Minibinder variants against a thioesterase domain-containing protein

The target is a thioesterase domain-containing protein from Thermomonosporaceae, possibly a single domain of it.

Target sequence: MSVEAEAAELWNTLSGAELIQAIADGRFPEISDVNTHIGQVLVTAEPGRVEISWTPDEKLCNPGGTVHGGYIAMILDNAVCLAGASTCERFMPMLTLNLNVDYLRSVLAGQTYTVTGTCVHPGRTRMVSNAVITDAAGRPAAQASASVLPNKAFAR

Starting binder: GPTDSPEVLDAISAVAKVLAPGGMTKAFAFYFAIKIAKIKLKGQNYTYSDIQQISDALYEKYKKDKKELEN

The predicted pose of the binder on its target:
């Protein structure tokens, strides 16, 4: 069985959380190249909760050496969407309806952060998720709240 | 084009066979066309048009395989 057919089998049989964990484990390819570009590393997924390790590269910085707020918003958006997808019987890419970001502390290139996504309302047609970026000391650097929904273009 | 490659055609057939019982949308076919291109055309400068051609071929093969399962 080809690598592509093996991936198709996992896509067709794993739950949302299981597929995200397969990505984290290297058993399934990343959903989108942009996630690799920003340095997202999936660590764990379970229904309603995902954990990402993030060590931003200096290429993501503003002048003055802090990570651009747009990239912070992007990884928070990924976390809220993955948290929603982790509650689904089968993985479904999500569409973000709104994202509200609080920037709390500067994010620095070369430092390792934990990004945690939590789905607090796994509604059938609208999900509500939160995400937080924490530094190694456990201090929050940024957080987000969002409404997301399954992208029906990928319905089985 | 990319569908002249026997390796790409074999991947198309293998993916379509796996997905025919469960179903496939065009967006889903496009997603897997990207994966096929990344693996089978590695090291080549493939384009969005190449990915779209693989996607269309995959979707057509899936429709044929699904019809055969129903008969």
């Amino acid at each position: 069985m080809s690598v592509e057919a093996e991936a198709a089998e996992l896509w067709n049989t794993l739950s949302g959380a299981e597929l995200i964990q397969a990505i984290a484990d290297g058993r399934f390819p990343e959903i989108s190249d942009v996630n690799t570009h920003i340095g997202q590393v999936l660590v764990t997924a379970e229904p309603g909760r995902v954990e990402i390790s993030w060590t931003p590269d200096e290429k993501l910085c503003n002048p003055g050496g802090t990570v651009h707020g747009g990239y912070i918003a992007m990884i928070l958006d990924n976390a809220v969407c993955l948290a929603g997808a982790s509650t689904c019987e089968r993985f479904m890419p999500m569409l973000t309806l709104n994202l509200n970001v609080d920037y709390l502390r500067s994010v620095l290139a070369g430092q390792t952060y934990t990004v945690t996504g939590t789905c607090v309302h796994p509604g059938r047609t609208r999900m509500v998720s939160n995400a937080v970026i924490t530094d190694a000391a456990g201090r929050p650097a940024a957080q987000a709240s969002a409404s997301v929904l399954p992208n029906k273009a990928f319905a089985r | 084009g990319p569908t002249d490659s026997p390796e790409v055609l074999d991947a198309i057939s293998a993916v379509a066979k796996v997905l025919a019982p469960g179903g496939m949308t065009k967006a889903f076919a496009f997603y897997f066309a990207i994966k096929i291109a990344k693996i089978k055309l590695k090291g080549q400068n493939y384009t969005y048009s190449d990915i779209q051609q693989i996607s269309d071929a995959l979707y057509e093969k899936y429709k044929k395989d699904k019809k055969e399962l129903e008969n």

All structures and binding effects described here are computed predictions; none is measured.

1. What does Tyr31Leu, in the binder's second helix, do to the starting template? It is predicted to destabilize the complex. Tyr31 lies against target Phe28 and Ile31, and leucine may be too short to replace its ring, although the mutant cannot be placed reliably enough to tell.

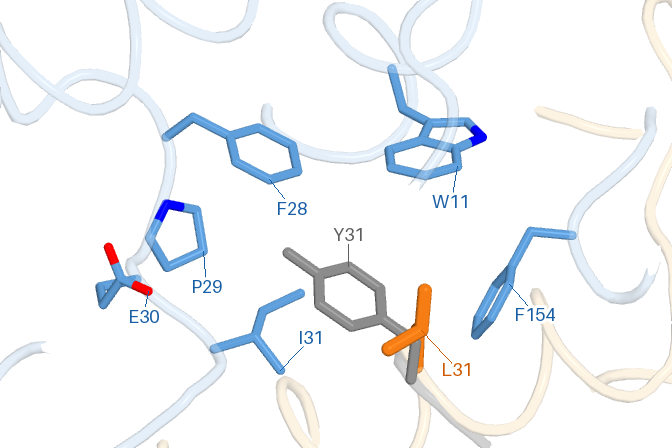
Tyr31Leu near target Trp11, Phe28, Ile31 and Phe154, with the old side chain gray, the new one orange and target residues blue. Only one of the repeated predictions is pictured each time, with dashes for its possible hydrogen bonds; some don't hold up in repeat predictions, and the text doesn't count them.

2. How does Val18Ile/Tyr31Val compare with the same template? Predicted affinity is lower. Val18, in the first helix, normally touches target Ala5, Ala8 and Glu9, but the mutant's contacts are uncertain. Losing the Tyr31 ring is a plausible cause again, though the substitutions are not tested separately.

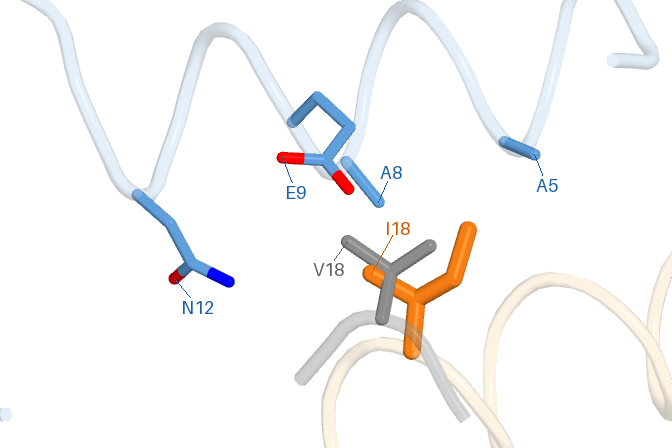
Val18Ile beside target Ala5, Ala8, Glu9 and Asn12.

3. What about two asparagines, Val18Asn/Lys35Asn? Predicted affinity is about the same, and the template stays. Asn18 keeps only target Ala5. Asn35 still touches target Pro29 and trades lysine's hydrogen bond to the Glu30 backbone for contact with Ile31. Binder Ile34 and Lys38 also pick up target Ile31, so gains may offset losses.

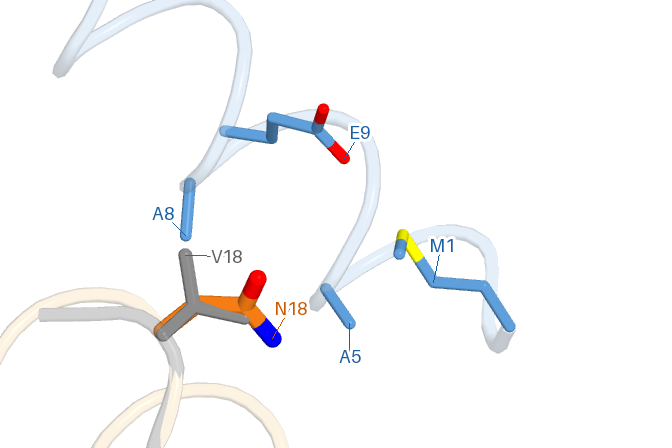
Val18Asn with target Met1, Ala5, Ala8 and Glu9.

4. Which way does Ala14Phe/Phe28Met go? The pair is expected to hurt and is dropped. In the template, Ala14 only grazes target Ser2 and Ala5, while binder Phe28 rests on target Trp11. The mutant has no dependable bound model, so added bulk in the first helix cannot be distinguished from a lost ring in the second.

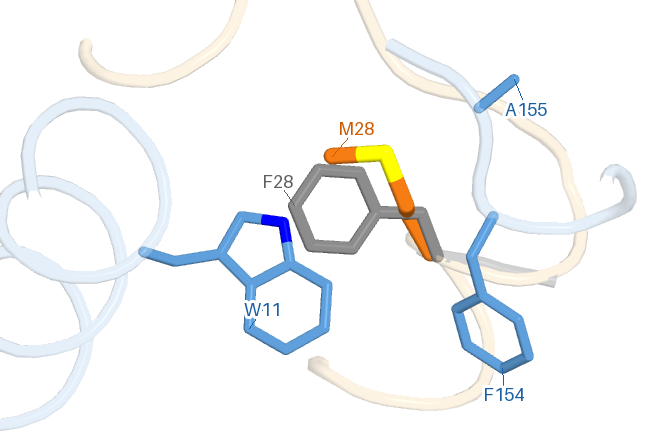
Phe28Met, overlaid on the template's pose, with target Trp11, Phe154 and Ala155.

5. What follows from Ala11Ile/Ile34Gln, one substitution in each helix? It is predicted to stabilize the complex and becomes the template. Ala11 scarcely reaches target Glu4, whereas the larger isoleucine packs against it. Neither residue at position 34 holds a steady target contact. Binder Val15 gains target Ala8, Lys35 forms a salt bridge with target Asp33, and packing on target Glu4 shifts from Ile36 and Ile39 to Phe32. Fuller packing at position 11 may contribute, but neither substitution can take sole credit.

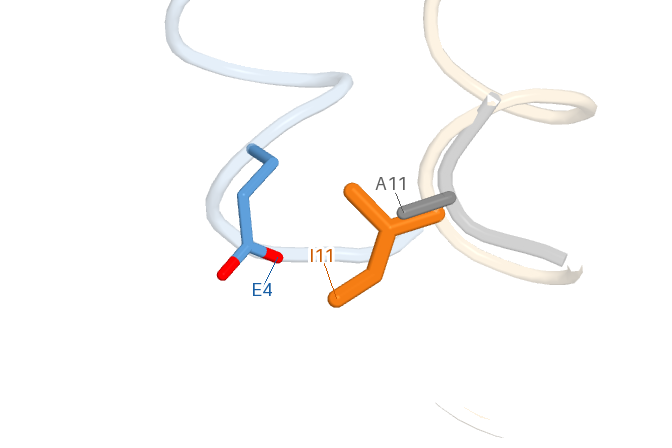
Ala11Ile next to target Glu4.

6. How does this template respond to Ala14Glu/Leu19Phe, both in the first helix? Predicted affinity is lower, so the pair is set aside. Glu14 now hydrogen-bonds to target Ser2 and touches Met1 and Ala5. Phe19 keeps leucine's contacts with target Ala8 and Trp11 and adds Asn12. However, the salt bridges from Lys35 to target Asp33 and from Lys40 to target Glu4 disappear, as does Val15's contact with target Ala8, perhaps outweighing those gains.

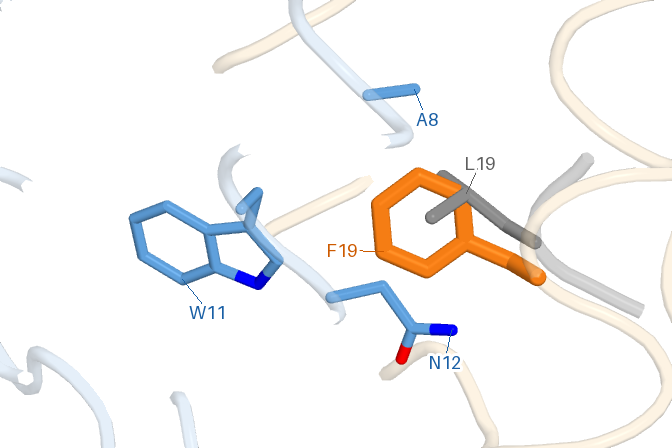
Leu19Phe with target Ala8, Trp11 and Asn12.

7. What does an added hydroxyl, Phe28Tyr, do? It is predicted to destabilize the complex greatly and is not kept. Binder Phe28 sits against target Trp11 and Phe154. A longer ring side chain may fit poorly there, but no trustworthy placement of the mutant is available to show why.

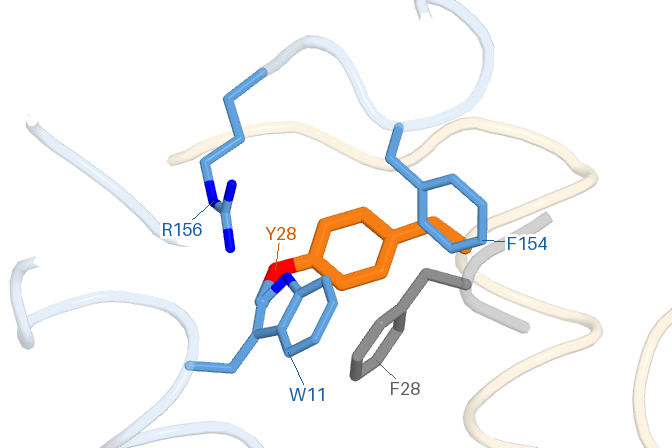
Phe28Tyr among target Trp11, Phe154 and Arg156.

8. And Leu19Phe/Phe28Glu? Predicted affinity is much higher, making this the template. Glu28 preserves the packing on target Trp11 and Phe154, adding a hydrogen bond to Trp11 and salt bridges to Arg90 and Arg156. Phe19 extends leucine's contacts to target Asn12 and Arg156, and the binder's loop engages that arginine through Gly23 and Thr25. A carboxylate plausibly satisfies polar partners that phenylalanine cannot, although Phe19 may share in the gain.

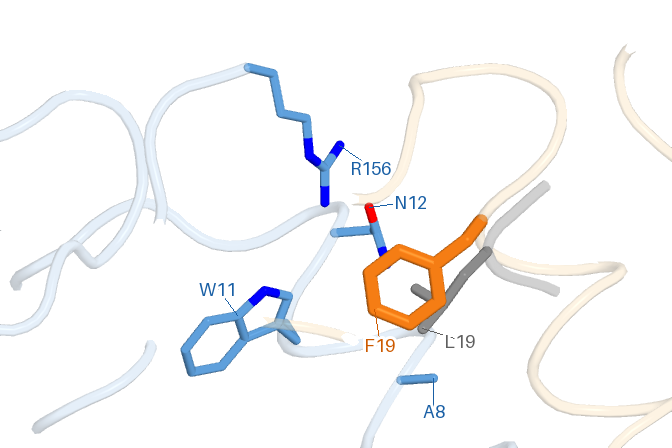
Leu19Phe with target Ala8, Trp11, Asn12 and Arg156.

9. Where does Glu28Trp lead? It is expected to hurt badly, so Glu28 stays. Tryptophan touches target Trp11, Phe91 and Phe154 and hydrogen-bonds to the Phe154 backbone, but gives up both salt bridges and the hydrogen bond to Trp11. Binder Phe19 and Gly23 also lose target Arg156. This single substitution suggests that charge and polar pairing matter more here than aromatic surface.

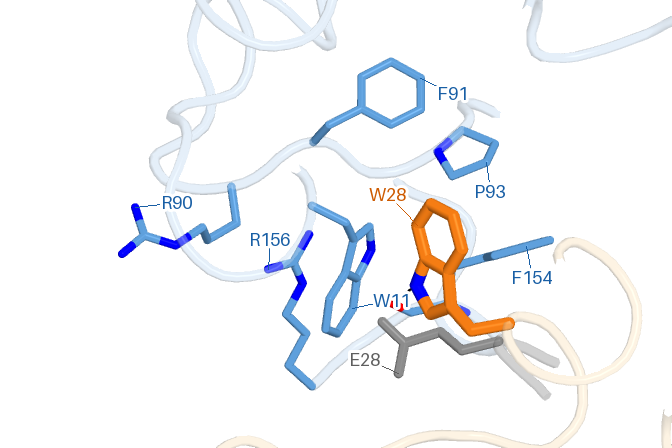
Glu28Trp amid target Trp11, Arg90, Phe91, Phe154 and Arg156.

10. What happens with Lys35Ile, further along the second helix? Predicted affinity is higher, and the mutant becomes the template. Lysine touches target Pro29 and hydrogen-bonds to the Glu30 backbone; isoleucine forgoes that bond and nestles against Phe28, Pro29 and Ile31. Binder Tyr31 and Phe32 gain target Phe28, and Gln34 reaches target Ile31. A branched hydrocarbon seems to suit this largely nonpolar loop.

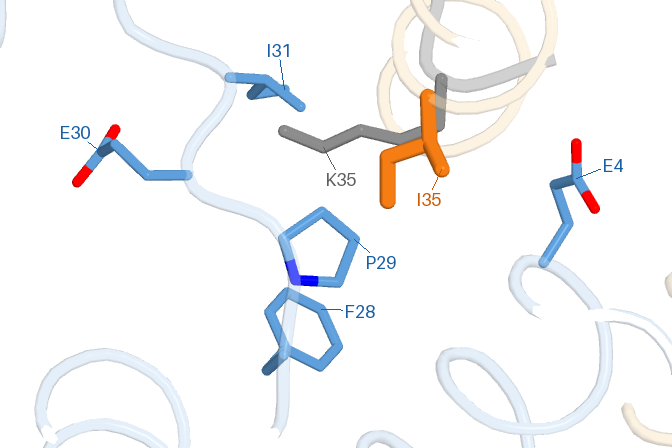
Lys35Ile beside target Phe28, Pro29, Glu30 and Ile31.

11. Does Phe32His/Ile39Leu shift the balance? It is expected to make little difference, and the template stands. His32 retains target Ala8 and Trp11 but loses phenylalanine's contacts with Ala7 and Phe28. Leu39 covers target Val3 and Glu4 as isoleucine does. A smaller ring is apparently tolerated at position 32.

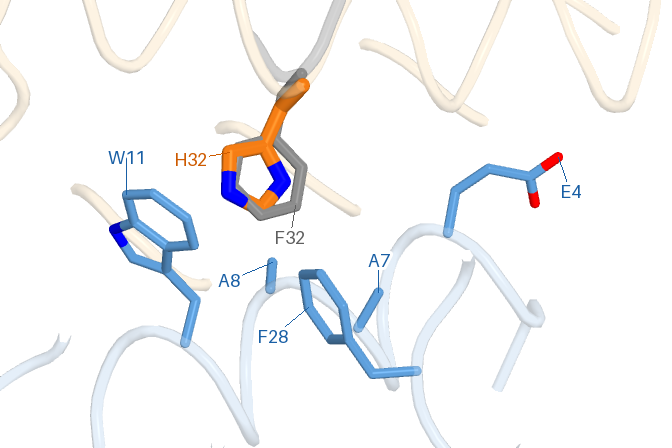
Phe32His with target Ala7, Ala8, Trp11 and Phe28.

12. How does Ala27Ser/Lys38Tyr fare? Predicted affinity holds roughly level, and neither substitution is adopted. Serine, like alanine, lies against target Ala153 and Phe154. Tyr38 keeps target Ile31 but lacks lysine's salt bridge to Asp33, which suggests that this bridge is dispensable.

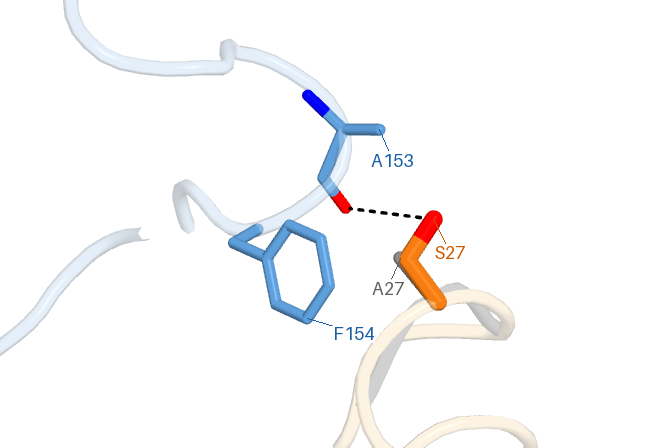
Ala27Ser next to target Ala153 and Phe154.

13. What of the neighboring pair Tyr31Met/Phe32Tyr? It is predicted to destabilize the complex and is dropped. Met31 keeps target Trp11, Ile31 and Phe154, while Tyr32 leaves target Trp11 and hydrogen-bonds to the backbone at Glu4 and Ala8. Both positions lose target Phe28. The new bonds may not repay the disrupted aromatic cluster, though either substitution could be responsible.

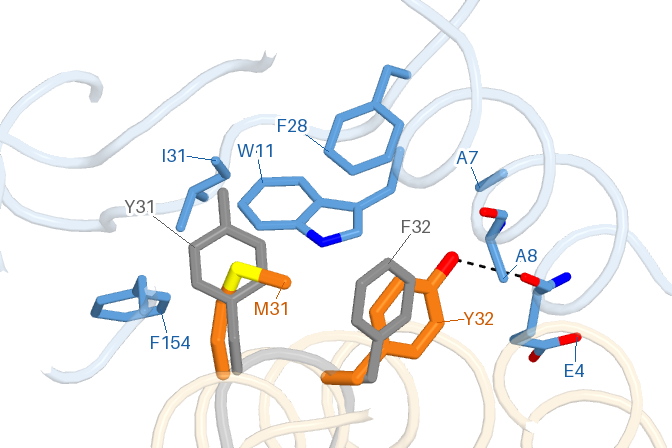
Tyr31Met/Phe32Tyr with target Glu4, Ala8, Trp11, Phe28, Ile31 and Phe154.

14. What does removing a hydroxyl with Tyr31Phe do? Predicted affinity is essentially unchanged, and Tyr31 stays. Both rings contact target Trp11, Phe28, Ile31 and Phe154. Taken with the leucine, valine and methionine mutants, this points to the ring as the useful feature.

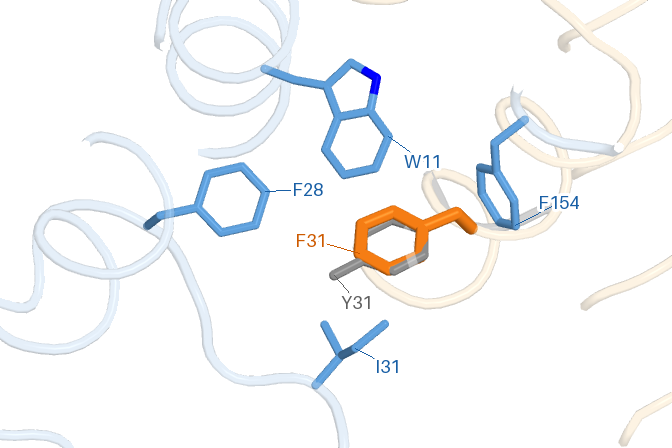
Tyr31Phe among target Trp11, Phe28, Ile31 and Phe154.

15. How do the larger side chains of Ala27Leu/Lys40Arg compare? They are expected neither to help nor to hurt, so the template remains. Leu27 reaches the same target residues as alanine, Ala153 and Phe154. Arg40 loses lysine's packing on target Glu4 but, being positive too, preserves the salt bridge.

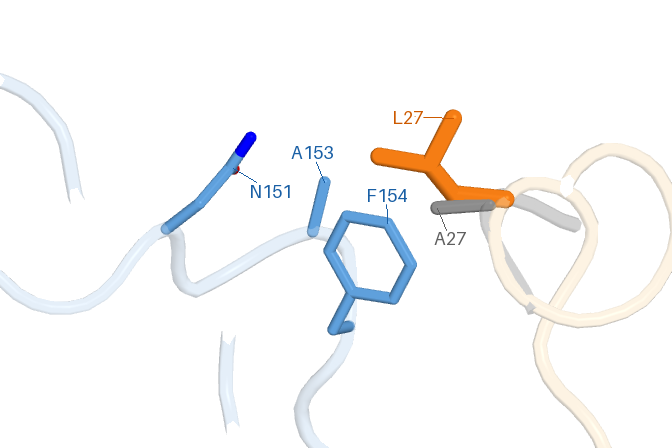
Ala27Leu near target Asn151, Ala153 and Phe154.

16. What comes of Gly23Tyr/Ile35Val, in the loop and second helix? The complex is predicted to be about as stable, and the pair is not carried forward. Tyr23 keeps glycine's backbone hydrogen bond to target Arg156 and adds packing there, while binder Phe19 loses that contact. Val35 retains target Pro29 and Ile31 but exchanges Phe28 for Glu4. These trades may cancel.

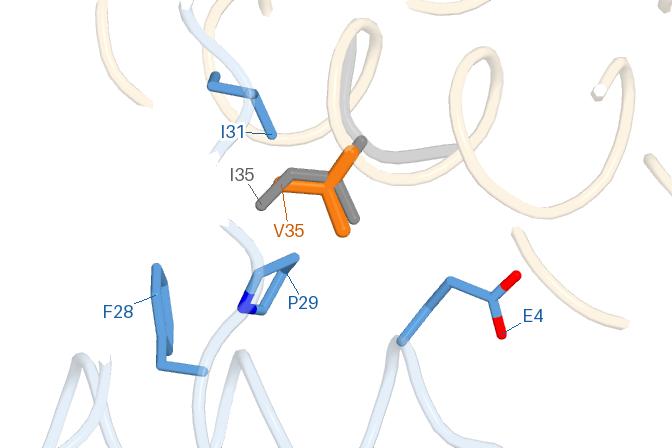
Ile35Val with target Glu4, Phe28, Pro29 and Ile31.

17. And exchanging one positive side chain for another, Lys38Arg? Predicted affinity is similar, and lysine stays. Arginine keeps the packing on target Ile31 and the salt bridge to Asp33. Its extra hydrogen bond to the Ile31 backbone brings no evident benefit.

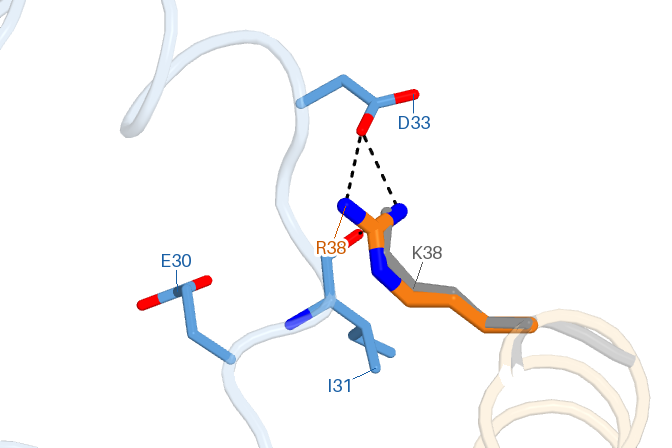
Lys38Arg beside target Glu30, Ile31 and Asp33.

18. What is the effect of Ile39Val? It is expected to be neutral, leaving the template as it is. The shorter side chain loses target Val3 but keeps Glu4, which binder Ile35 now touches as well, possibly in compensation.

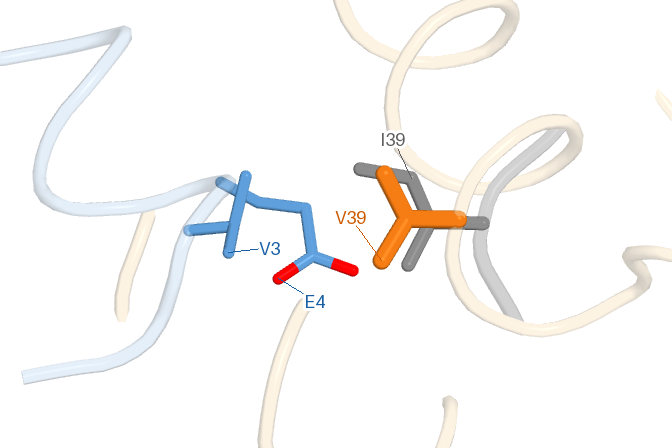
Ile39Val with target Val3 and Glu4.

The best design overall is mutant 10, carrying Ala11Ile/Leu19Phe/Phe28Glu/Ile34Gln/Lys35Ile, with a predicted affinity much higher than that of the starting binder.

Final binder: GPTDSPEVLDIISAVAKVFAPGGMTKAEAFYFAQIIAKIKLKGQNYTYSDIQQISDALYEKYKKDKKELEN

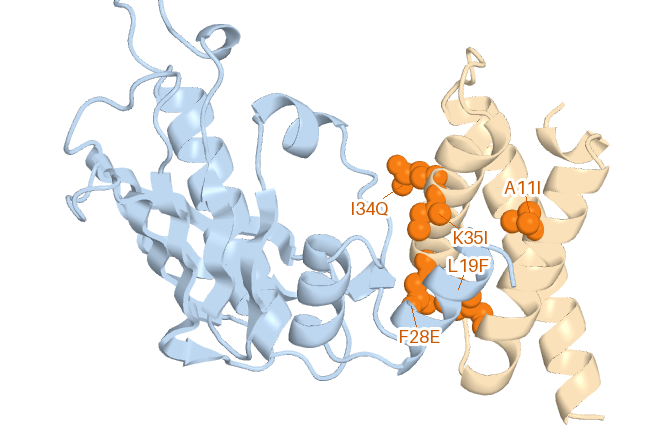
The final complex, with the target pale blue, the binder pale orange and side chains that differ from the start as orange spheres.

What, then, does this target want? The predictions favor glutamate at binder position 28, paired with target Trp11 and Arg156; an aromatic ring at 31, among target Trp11, Phe28, Ile31 and Phe154; and a branched nonpolar residue at 35, against the loop around target Pro29. Binder Phe32 extends that cluster, with histidine apparently tolerated. Ile11 and Phe19 add nonpolar packing along the target's first helix, though neither is tested alone. Positions 27, 38, 39 and 40 accept the alternatives tried without a clear gain. The predictions argue against tyrosine or tryptophan at 28, against removing the ring at 31, and against assuming that an added hydrogen bond will help.